# Fitting a nanobody to a VOC domain-containing protein

The nanobody in this study covers a patch of a VOC domain-containing protein where a helix lies beside β-strands and their neighbouring loops. The helix displays glutamates and serines, the strands carry aliphatic side chains and arginines, and the loops add further acidic groups.

Target sequence: MTVTKTSVLVLDCAEPAELAEFYSSFLGAEIRVGRDPDFLEIIGHAGFHLAVRRDHGYMPASWPRPESPQEPHLRFMVSREEIDEAERELIALGARPLDTKDNGGPRDTRLYSDPAGHPFTLAVLP

Starting nanobody: DVQLVESGGGLVQPGGSLRLSCAASGFTISDYAMGWFRQAPGKEREFIGAINKGGGRTFYAVSVKGRFTISRDNSKNTLYLQMNSLRPEDTAVYYCAASKRIGNLLRNDADYWGQGTLVTVSS

Structure prediction before any mutation:
């Protein structure tokens, strides 16, 4: 028997309010402001829970460069019918596409950087 | 030249509602994130909530979440605070504020501050 636990993914960044706006807008999620103005929570559907934290020394991840260690990242799953619209939303909100090569395939997984430089993917639901 | 003027304060019974307005002059609020703050006597100024330039995202302090709603009407250069389910601990002078950066509002910092309007919730 283990103690019941909950979890949250925490992203470091230089300006948490702007990063919270990005994820809240993309996900239609609530932003919660507690006692620490440098730690904001984004609370979405089905128990999705992200936090963004100010780190004055924050440096963007070096992944997905071939020479760099891979990092954990968020993957957002959407239907095939909606993935192009979701991509347009991400770009309008300030995400930057990272996989610029066009190989002619269906692009079922797409790589981006959020406004703070964290890589994440958008992928077609199985 | 630059002014933020709050109005709509007053005396209200617990459980009641009140709507505050903040009219801006000398600048256009569409270029600013806007926020509401309050200060009870002898206490530090408390962040209530903020709304981004476009109005699409709002930030609320836990103490008022679900009870207070921030909105803006850029065509009228006015910020609003709808306060519902008011409690005696909501008694304070309420201030509106403007900042180029919404994160500054969350840290109790702003480019412009209003003069305040008193809200009294009496039991």
């Amino acid at each position: 028997m283990t103690v019941t636990k909950t979890s949250v993914l925490v992203l470091d960044c230089a300006e948490p309010a702007e990063l919270a706006e990005f994820y809240s807008s993309f996900l239609g999620a609530e932003i919660r402001v507690g006692r620490d103005p440098d730690f904001l929570e984004i609370i979405g559907h089905a128990g999705f829970h992200l936090a963004v934290r100010r780190d004055h020394g924050y440096m963007p991840a070096s992944w997905p460069r071939p020479e760099s260690p891979q990092e954990p990242h968020l993957r957002f799953m959407v239907s095939r019918e909606e993935i192009d619209e979701a991509e347009r939303e991400l770009i309008a909100l300030g995400a930057r596409p990272l996989d610029t090569k066009d190989n002619g395939g269906p692009r079922d997984t797409r790589l981006y950087s959020d406004p703070a430089g964290h890589p994440f993917t958008l992928a077609v639901l199985p | 030249d630059v002014q933020l003027v709050e109005s709509g304060g007053g005396l209200v019974q617990p459980g009641g509602s009140l709507r505050l307005s903040c009219a801006a002059s000398g600048f256009t609020i569409s270029d600013y994130a806007m926020g509401w703050f309050r200060q009870a006597p002898g206490k530090e100024r408390e962040f209530i909530g903020a709304i981004n330039k476009g109005g699409g995202r709002t930030f609320y302090a836990v103490s008022v979440k679900g009870r207070f709603t921030i909105s803006r009407d850029n065509s009228k250069n006015t910020l609003y605070l709808q306060m519902n389910s008011l409690r005696p601990e909501d008694t304070a002078v309420y201030y509106c504020a403007a900042s180029k950066r919404i994160g500054n509002l969350l840290r109790n910092d702003a480019d412009y501050w209003g003069q305040g309007t008193l809200v009294t919730v009496s039991s």

Residues are numbered sequentially along each chain, not by an antibody scheme. The starting binder meets the target through its CDR2 and CDR3 loops and part of its framework. Each trial makes a script-chosen mutation in the incumbent, the best design so far. All structures and effects on binding here are computed, so they are plausible estimates rather than measurements.

## Trial 1: G103L

Problem: Gly103, in the binder's CDR3, only grazes Ala17 on the target helix. What happens when G103L puts a hydrophobic side chain there?

Solution: The result is a large predicted loss, and the starting design remains the incumbent. The variant has no reliable placement on the target. Leucine may not fit so near the helix, or the loop may need a backbone shape that favors glycine.

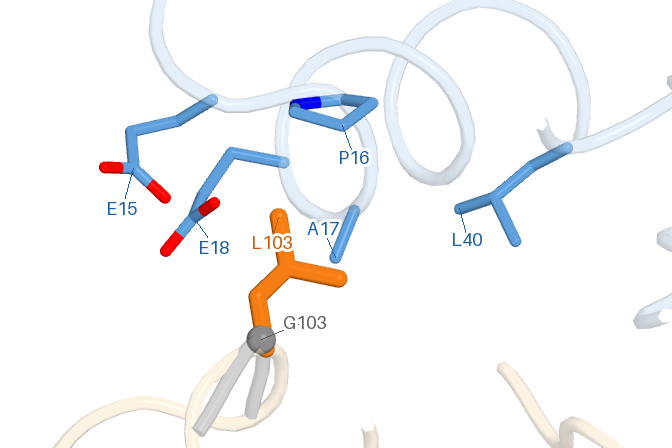
G103L laid onto the earlier design's pose, with the old residue gray, the new side chain orange and target Glu15, Pro16, Ala17, Glu18 and Leu40 blue. These views use one predicted model apiece and draw its polar contacts as dashes; a bond that most other predictions lack is treated as absent in the text.

## Trial 2: L106F

Problem: Leu106 in CDR3 rests against the target's Val33 and Leu40. How does this hydrophobic patch receive the aromatic ring of L106F?

Solution: A large predicted loss rules the mutation out. No dependable complex emerges, so the ring's contacts are unknown. Phenylalanine is bulkier and more rigid than leucine, and it may exceed the available space.

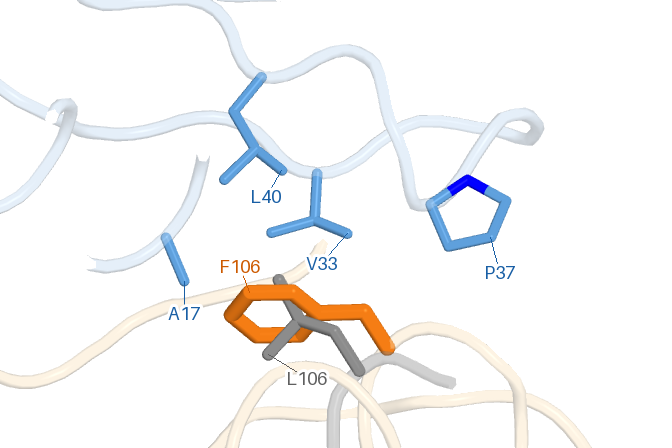
L106F with target Ala17, Val33, Pro37 and Leu40.

## Trial 3: R57Y

Problem: Arg57 in CDR2 lies along target Glu21, Ser24 and Ser25, hydrogen bonding to the Ser24 side chain and the backbone of Ser24 and Ala29. What does R57Y do?

Solution: It brings a large predicted loss and is dropped. The binder's position becomes uncertain. Arginine's guanidinium group can donate hydrogen bonds in several directions, which a tyrosine hydroxyl probably cannot replace.

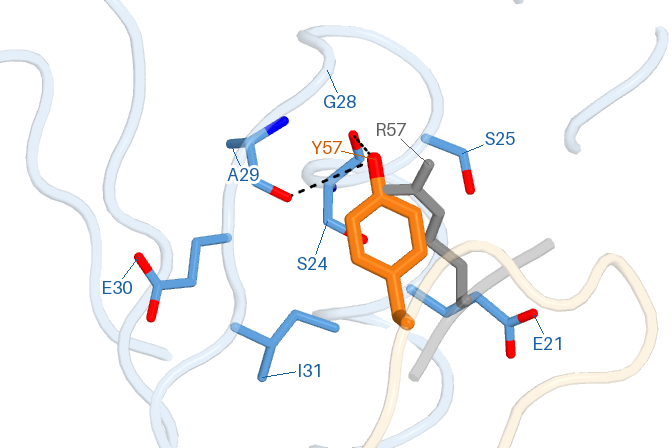
R57Y with target residues including Glu21, Ser24, Ser25 and Ala29.

## Trial 4: I29F

Problem: Ile29 in CDR1 makes no lasting contact with the target. Does enlarging it with I29F matter?

Solution: Predicted binding is essentially unchanged, and the incumbent stays. Phe29 has no consistent partner on the target either, presumably because the position lies outside the interface.

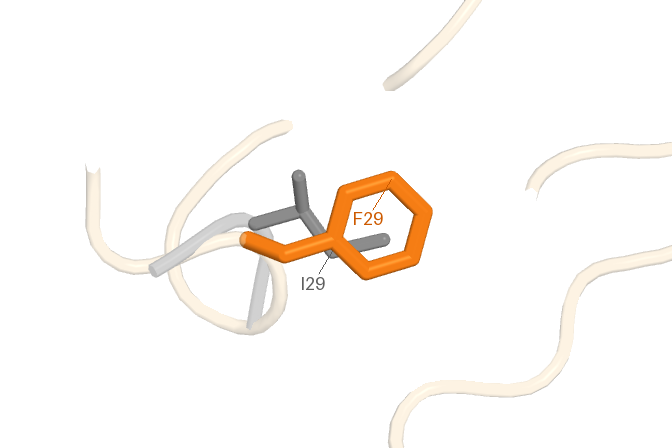
I29F, with no target residue near enough to draw.

## Trial 5: R107Q

Problem: Arg107 in CDR3 forms salt bridges with target Glu15 and Asp38 and leans on Pro37, but it also sits near the target's positively charged Arg54. What is the net effect of neutralizing it with R107Q?

Solution: The balance is a large predicted loss, so arginine stays. The variant finds no convincing binding mode. Glutamine cannot form salt bridges, and their value apparently outweighs any repulsion from Arg54.

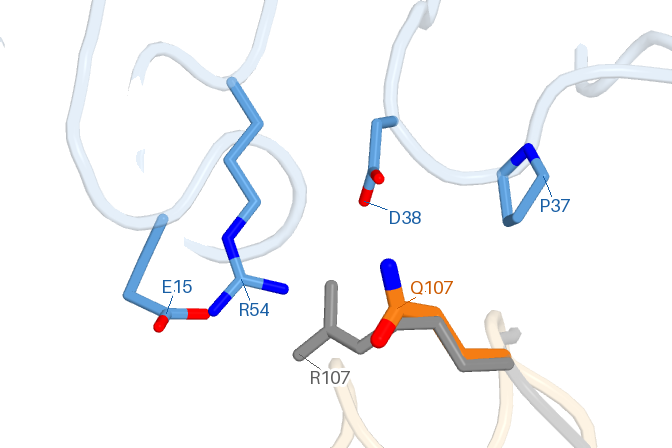
R107Q laid onto the earlier design's pose, with target Glu15, Pro37, Asp38 and Arg54.

## Trial 6: F59I

Problem: Phe59 in CDR2 touches both the target helix, at Ala17 and Glu21, and a strand, at Ile31 and Val33. How does a smaller, branched side chain fare in F59I?

Solution: This mutation is discarded after a large predicted loss. The complex is too uncertain to read contacts from. Isoleucine is still hydrophobic, but it likely lacks the reach and flat face needed to span helix and strand.

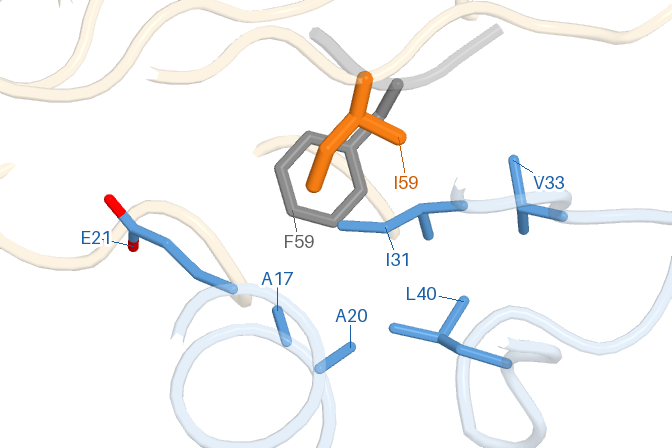
F59I with target Ala17, Ala20, Glu21, Ile31, Val33 and Leu40.

## Trial 7: N52S

Problem: Asn52 in CDR2 donates a hydrogen bond to target Glu21. What follows when N52S substitutes another small polar residue?

Solution: A large predicted loss follows, and asparagine is retained. No well-defined complex is obtained. Serine can also donate a hydrogen bond, but it may be too short to reach the carboxylate.

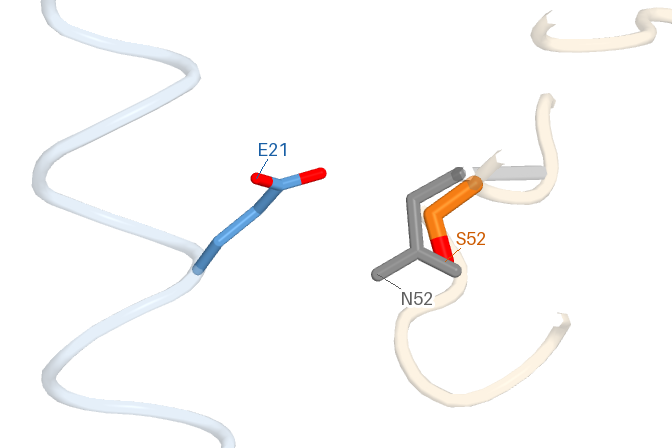
N52S with target Glu21.

## Trial 8: R101H

Problem: Arg101 in CDR3 lies against target Glu15 and forms salt bridges with it and with Glu18. How does R101H suit this acidic spot?

Solution: The variant shows a predicted loss, milder than the earlier ones, and is not kept. Its placement is nonetheless unreliable. Histidine is shorter and mostly uncharged at neutral pH, so it probably pairs less well with the glutamates.

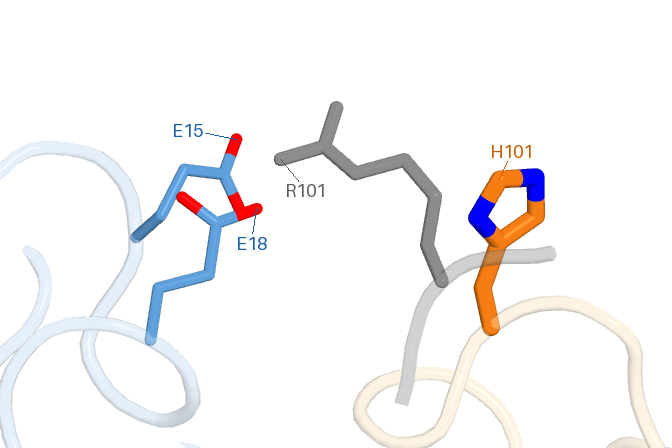
R101H with target Glu15 and Glu18.

## Trial 9: G103A

Problem: The binder's Gly103 makes only glancing contact with target Ala17. What comes of adding just a methyl group with G103A?

Solution: Even this causes a large predicted loss, leaving the incumbent in place. The binder no longer docks in a trustworthy way. Because alanine is so small, the result suggests either very tight clearance or a need for glycine's backbone freedom.

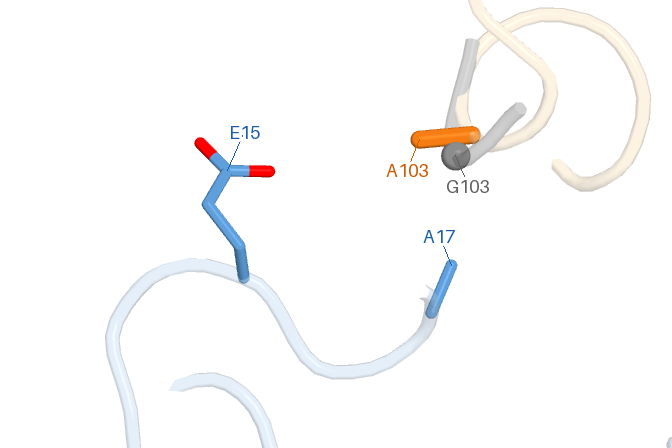
G103A with target Glu15 and Ala17.

## Trial 10: F59K

Problem: The binder's Phe59 contacts the acidic Glu21 as well as Ala17, Ile31 and Val33 on the target. How does a positive charge behave there in F59K?

Solution: Lysine gives a large predicted loss and is set aside. No credible bound arrangement appears. Any attraction to Glu21 is probably outweighed by losing the ring and placing a charge among nonpolar side chains.

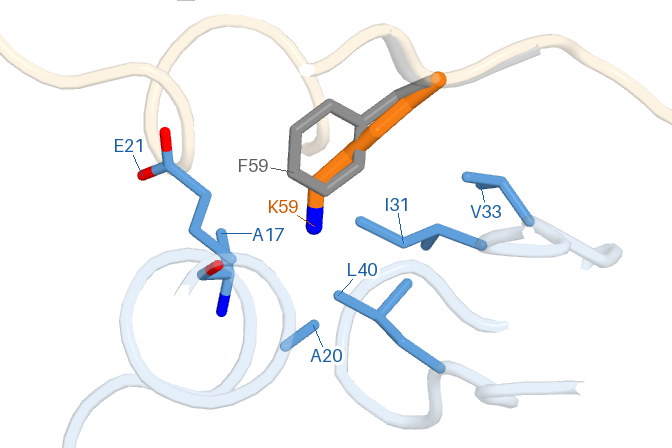
F59K laid onto the earlier design's pose, with target residues including Ala17, Glu21, Ile31 and Val33.

## Trial 11: G103Y

Problem: G103Y offers a ring and a hydroxyl where the binder's glycine just brushes target Ala17. What do they change?

Solution: The incumbent holds, as the variant suffers a large predicted loss. Tyrosine's contacts cannot be assigned with confidence. Whatever excludes alanine and leucine, whether crowding or loop strain, plausibly applies here too.

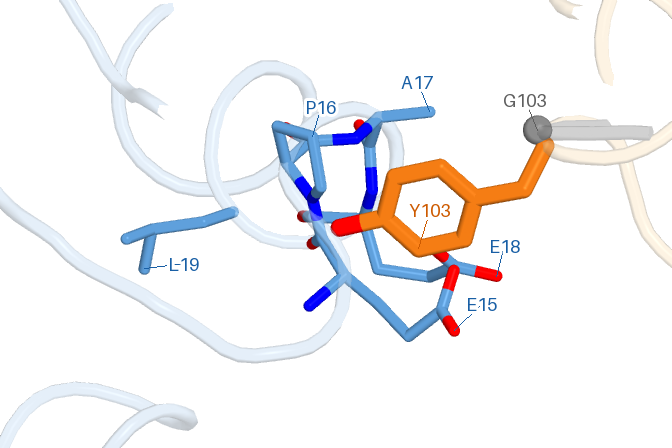
G103Y laid onto the earlier design's pose, with target Glu15 through Leu19.

## Trial 12: G103H

Problem: Target Ala17, which the binder's Gly103 lightly touches, has acidic neighbours. How does the polar imidazole of G103H do in this setting?

Solution: It too produces a large predicted loss and is rejected. The docking is again unresolved. With small, aliphatic, aromatic and polar replacements all losing, the likely requirement is glycine itself.

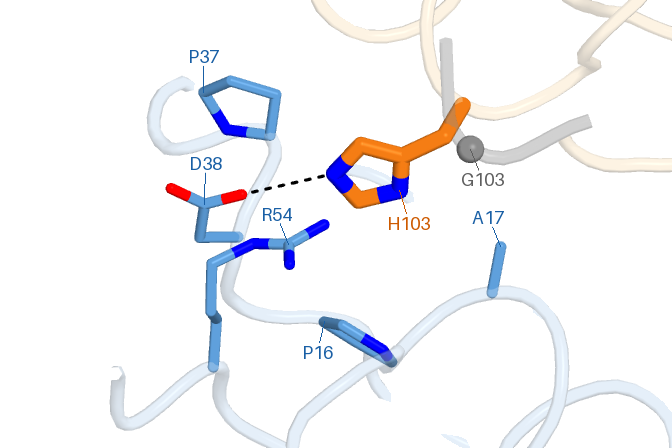
G103H with target Pro16, Ala17, Pro37, Asp38 and Arg54.

## Trial 13: L106I

Problem: The binder's Leu106 sits on target Val33 and Leu40. What happens when L106I keeps its size but moves the branch point toward the backbone?

Solution: The swap yields a predicted gain, and this variant becomes the incumbent. Ile106 contacts target Pro37 and Leu40. Elsewhere, binder Arg107 loses its salt bridge to target Glu15, and binder Lys65 approaches the target's like-charged Arg32. Neither shift looks helpful, so the gain may reflect a better fit against Pro37, though the contacts do not settle this.

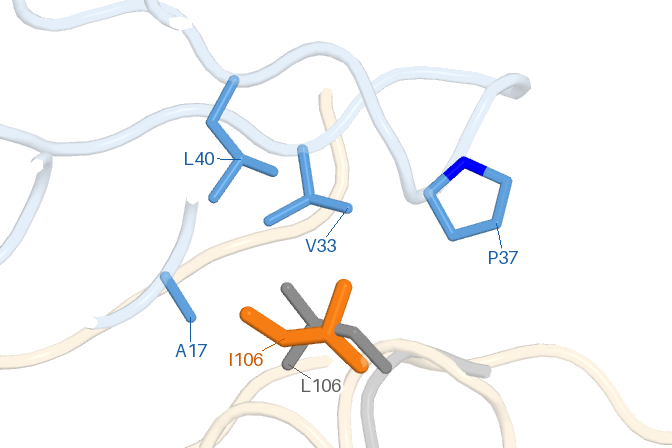
L106I with target Ala17, Val33, Pro37 and Leu40.

## Trial 14: F59L

Problem: In the new incumbent, binder Phe59 reaches target Leu40 along with Ala17, Glu21, Ile31 and Val33. Leucine often substitutes for phenylalanine, so how does F59L compare?

Solution: It registers a large predicted loss, and the L106I design stands. The variant cannot be placed with any assurance. As with isoleucine, hydrophobicity seems insufficient without the broad aromatic surface.

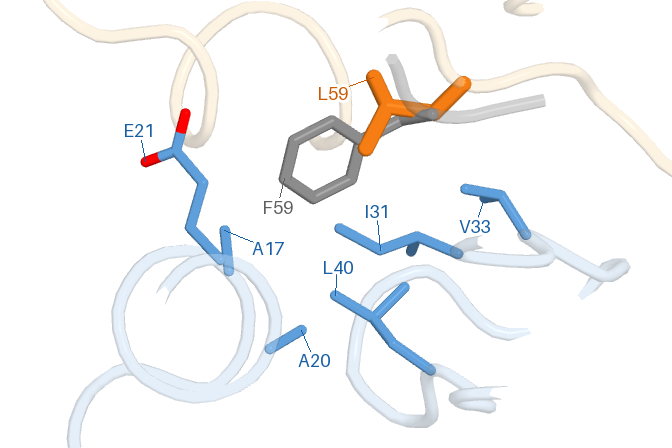
F59L with target Ala17, Ala20, Glu21, Ile31, Val33 and Leu40.

## Trial 15: A33Y

Problem: The binder's Ala33, in CDR1, has no consistent contact with the target. What does the much larger side chain of A33Y do?

Solution: A large predicted gain makes this the incumbent, now carrying A33Y/L106I. Tyr33 lies against target Glu21 and hydrogen bonds to it. Binder Ile102 also settles onto target Ala17 and Glu18, and binder Arg57 onto target Gly28. In exchange, the binder's Phe59 and Ile106 lose touch with target Ala17 and Leu40, respectively. Tyrosine probably bridges a gap that alanine leaves open, seating the binder more fully on the helix.

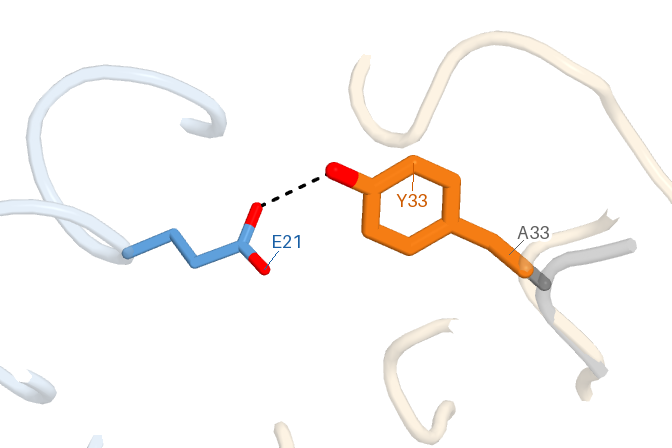
A33Y with target Glu21.

## Trial 16: F59I

Problem: With Tyr33 in the binder, Phe59 contacts target Glu21, Ile31, Val33 and Leu40. How does F59I play out in this background?

Solution: Once more there is a large predicted loss, and phenylalanine stays. Ile59 touches only target Ile31. The binder also loses the Asn52 hydrogen bond to target Glu21, the Tyr60 backbone bond to target Ile31 and the Arg57 contact with target Gly28. New contacts from its Ile106 to target Leu40 and its Arg107 to target Arg54 evidently do not compensate. The ring appears to position its neighbours as well as fill space.

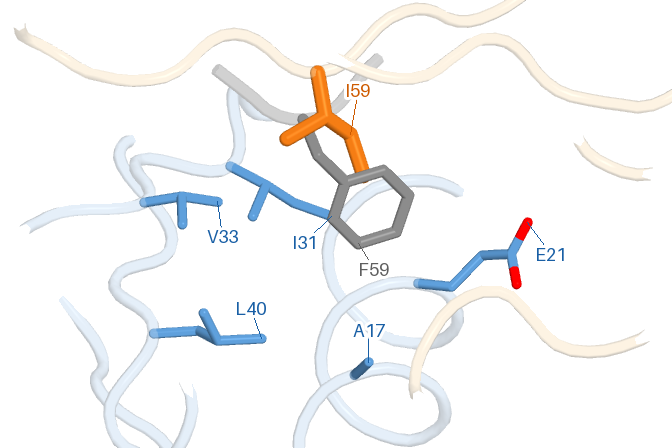
F59I with target Ala17, Glu21, Ile31, Val33 and Leu40.

## Trial 17: N108P

Problem: Asn108 in CDR3 has no regular partner on the target. What is the effect of stiffening the loop with N108P?

Solution: The outcome is a predicted loss, so the incumbent is unchanged. Pro108 makes no stable target contact either. Binder Lys65 gains packing and a salt bridge with target Glu30, but binder Tyr60 loses its backbone bond to target Ile31. The salt bridge from binder Arg107 to target Glu15, present again in the incumbent, also breaks. Proline may act indirectly by reshaping the loop.

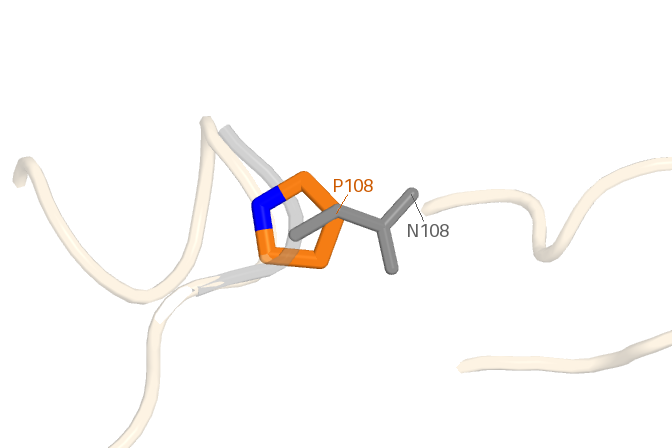
N108P, with no target residue near enough to draw.

## Trial 18: I106F

Problem: The binder's Ile106 now nestles against target Val33 and Pro37. How does the ring of I106F fit this arrangement?

Solution: Phenylalanine incurs a large predicted loss and is not adopted. No clear binding mode remains. Together with L106F, this suggests a site with room for a compact aliphatic group but not a phenyl ring.

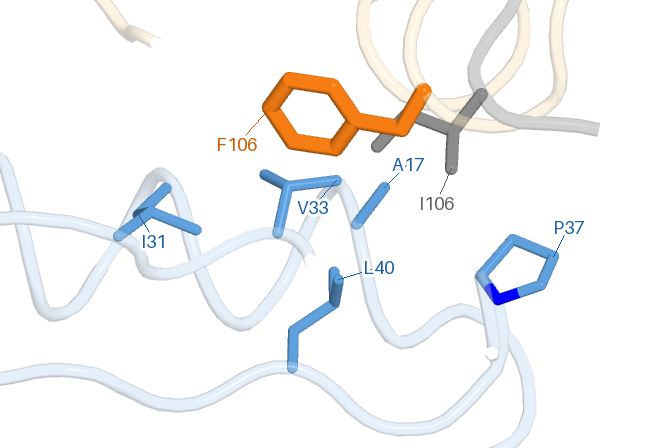
I106F with target Ala17, Ile31, Val33, Pro37 and Leu40.

## The resulting design

The best design overall is A33Y/L106I. It shows a large predicted gain over the start, and its interface is modelled with moderate confidence.

Final nanobody: DVQLVESGGGLVQPGGSLRLSCAASGFTISDYYMGWFRQAPGKEREFIGAINKGGGRTFYAVSVKGRFTISRDNSKNTLYLQMNSLRPEDTAVYYCAASKRIGNLIRNDADYWGQGTLVTVSS

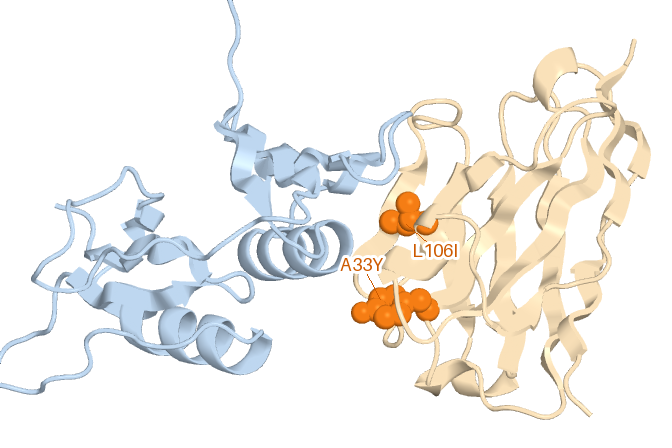
The whole final complex, with the target pale blue, the binder pale orange and the side chains changed by A33Y/L106I as orange spheres.

## What does this target want from a binder?

The predictions favor a closely fitted hydrophobic centre. Binder Phe59 spans the target's helix and strands, while a compact aliphatic residue at 106, preferably isoleucine, meets target Val33 and Pro37. Alongside, the framework's Tyr60 and Val62 form backbone hydrogen bonds with the target strand and its Phe47 covers target Val33, although no trial tests these positions.

Around that centre, the predictions favor hydrogen-bond donors with enough reach and positive charges opposite the acids. Binder Tyr33 and Asn52 share target Glu21, and binder Arg57 engages target Ser24 and the nearby backbone. In CDR3, Arg101 pairs with target Glu18, and Arg107 with target Glu15 and Asp38.

The binder changes expected to weaken binding are adding a side chain at Gly103, replacing the Phe59 ring with an aliphatic or charged group, shortening Asn52, giving up the interface arginines, and placing phenylalanine at 106 or proline at 108. Added bulk is favored at binder position 33, where tyrosine supplies both packing and a hydrogen bond to the target helix.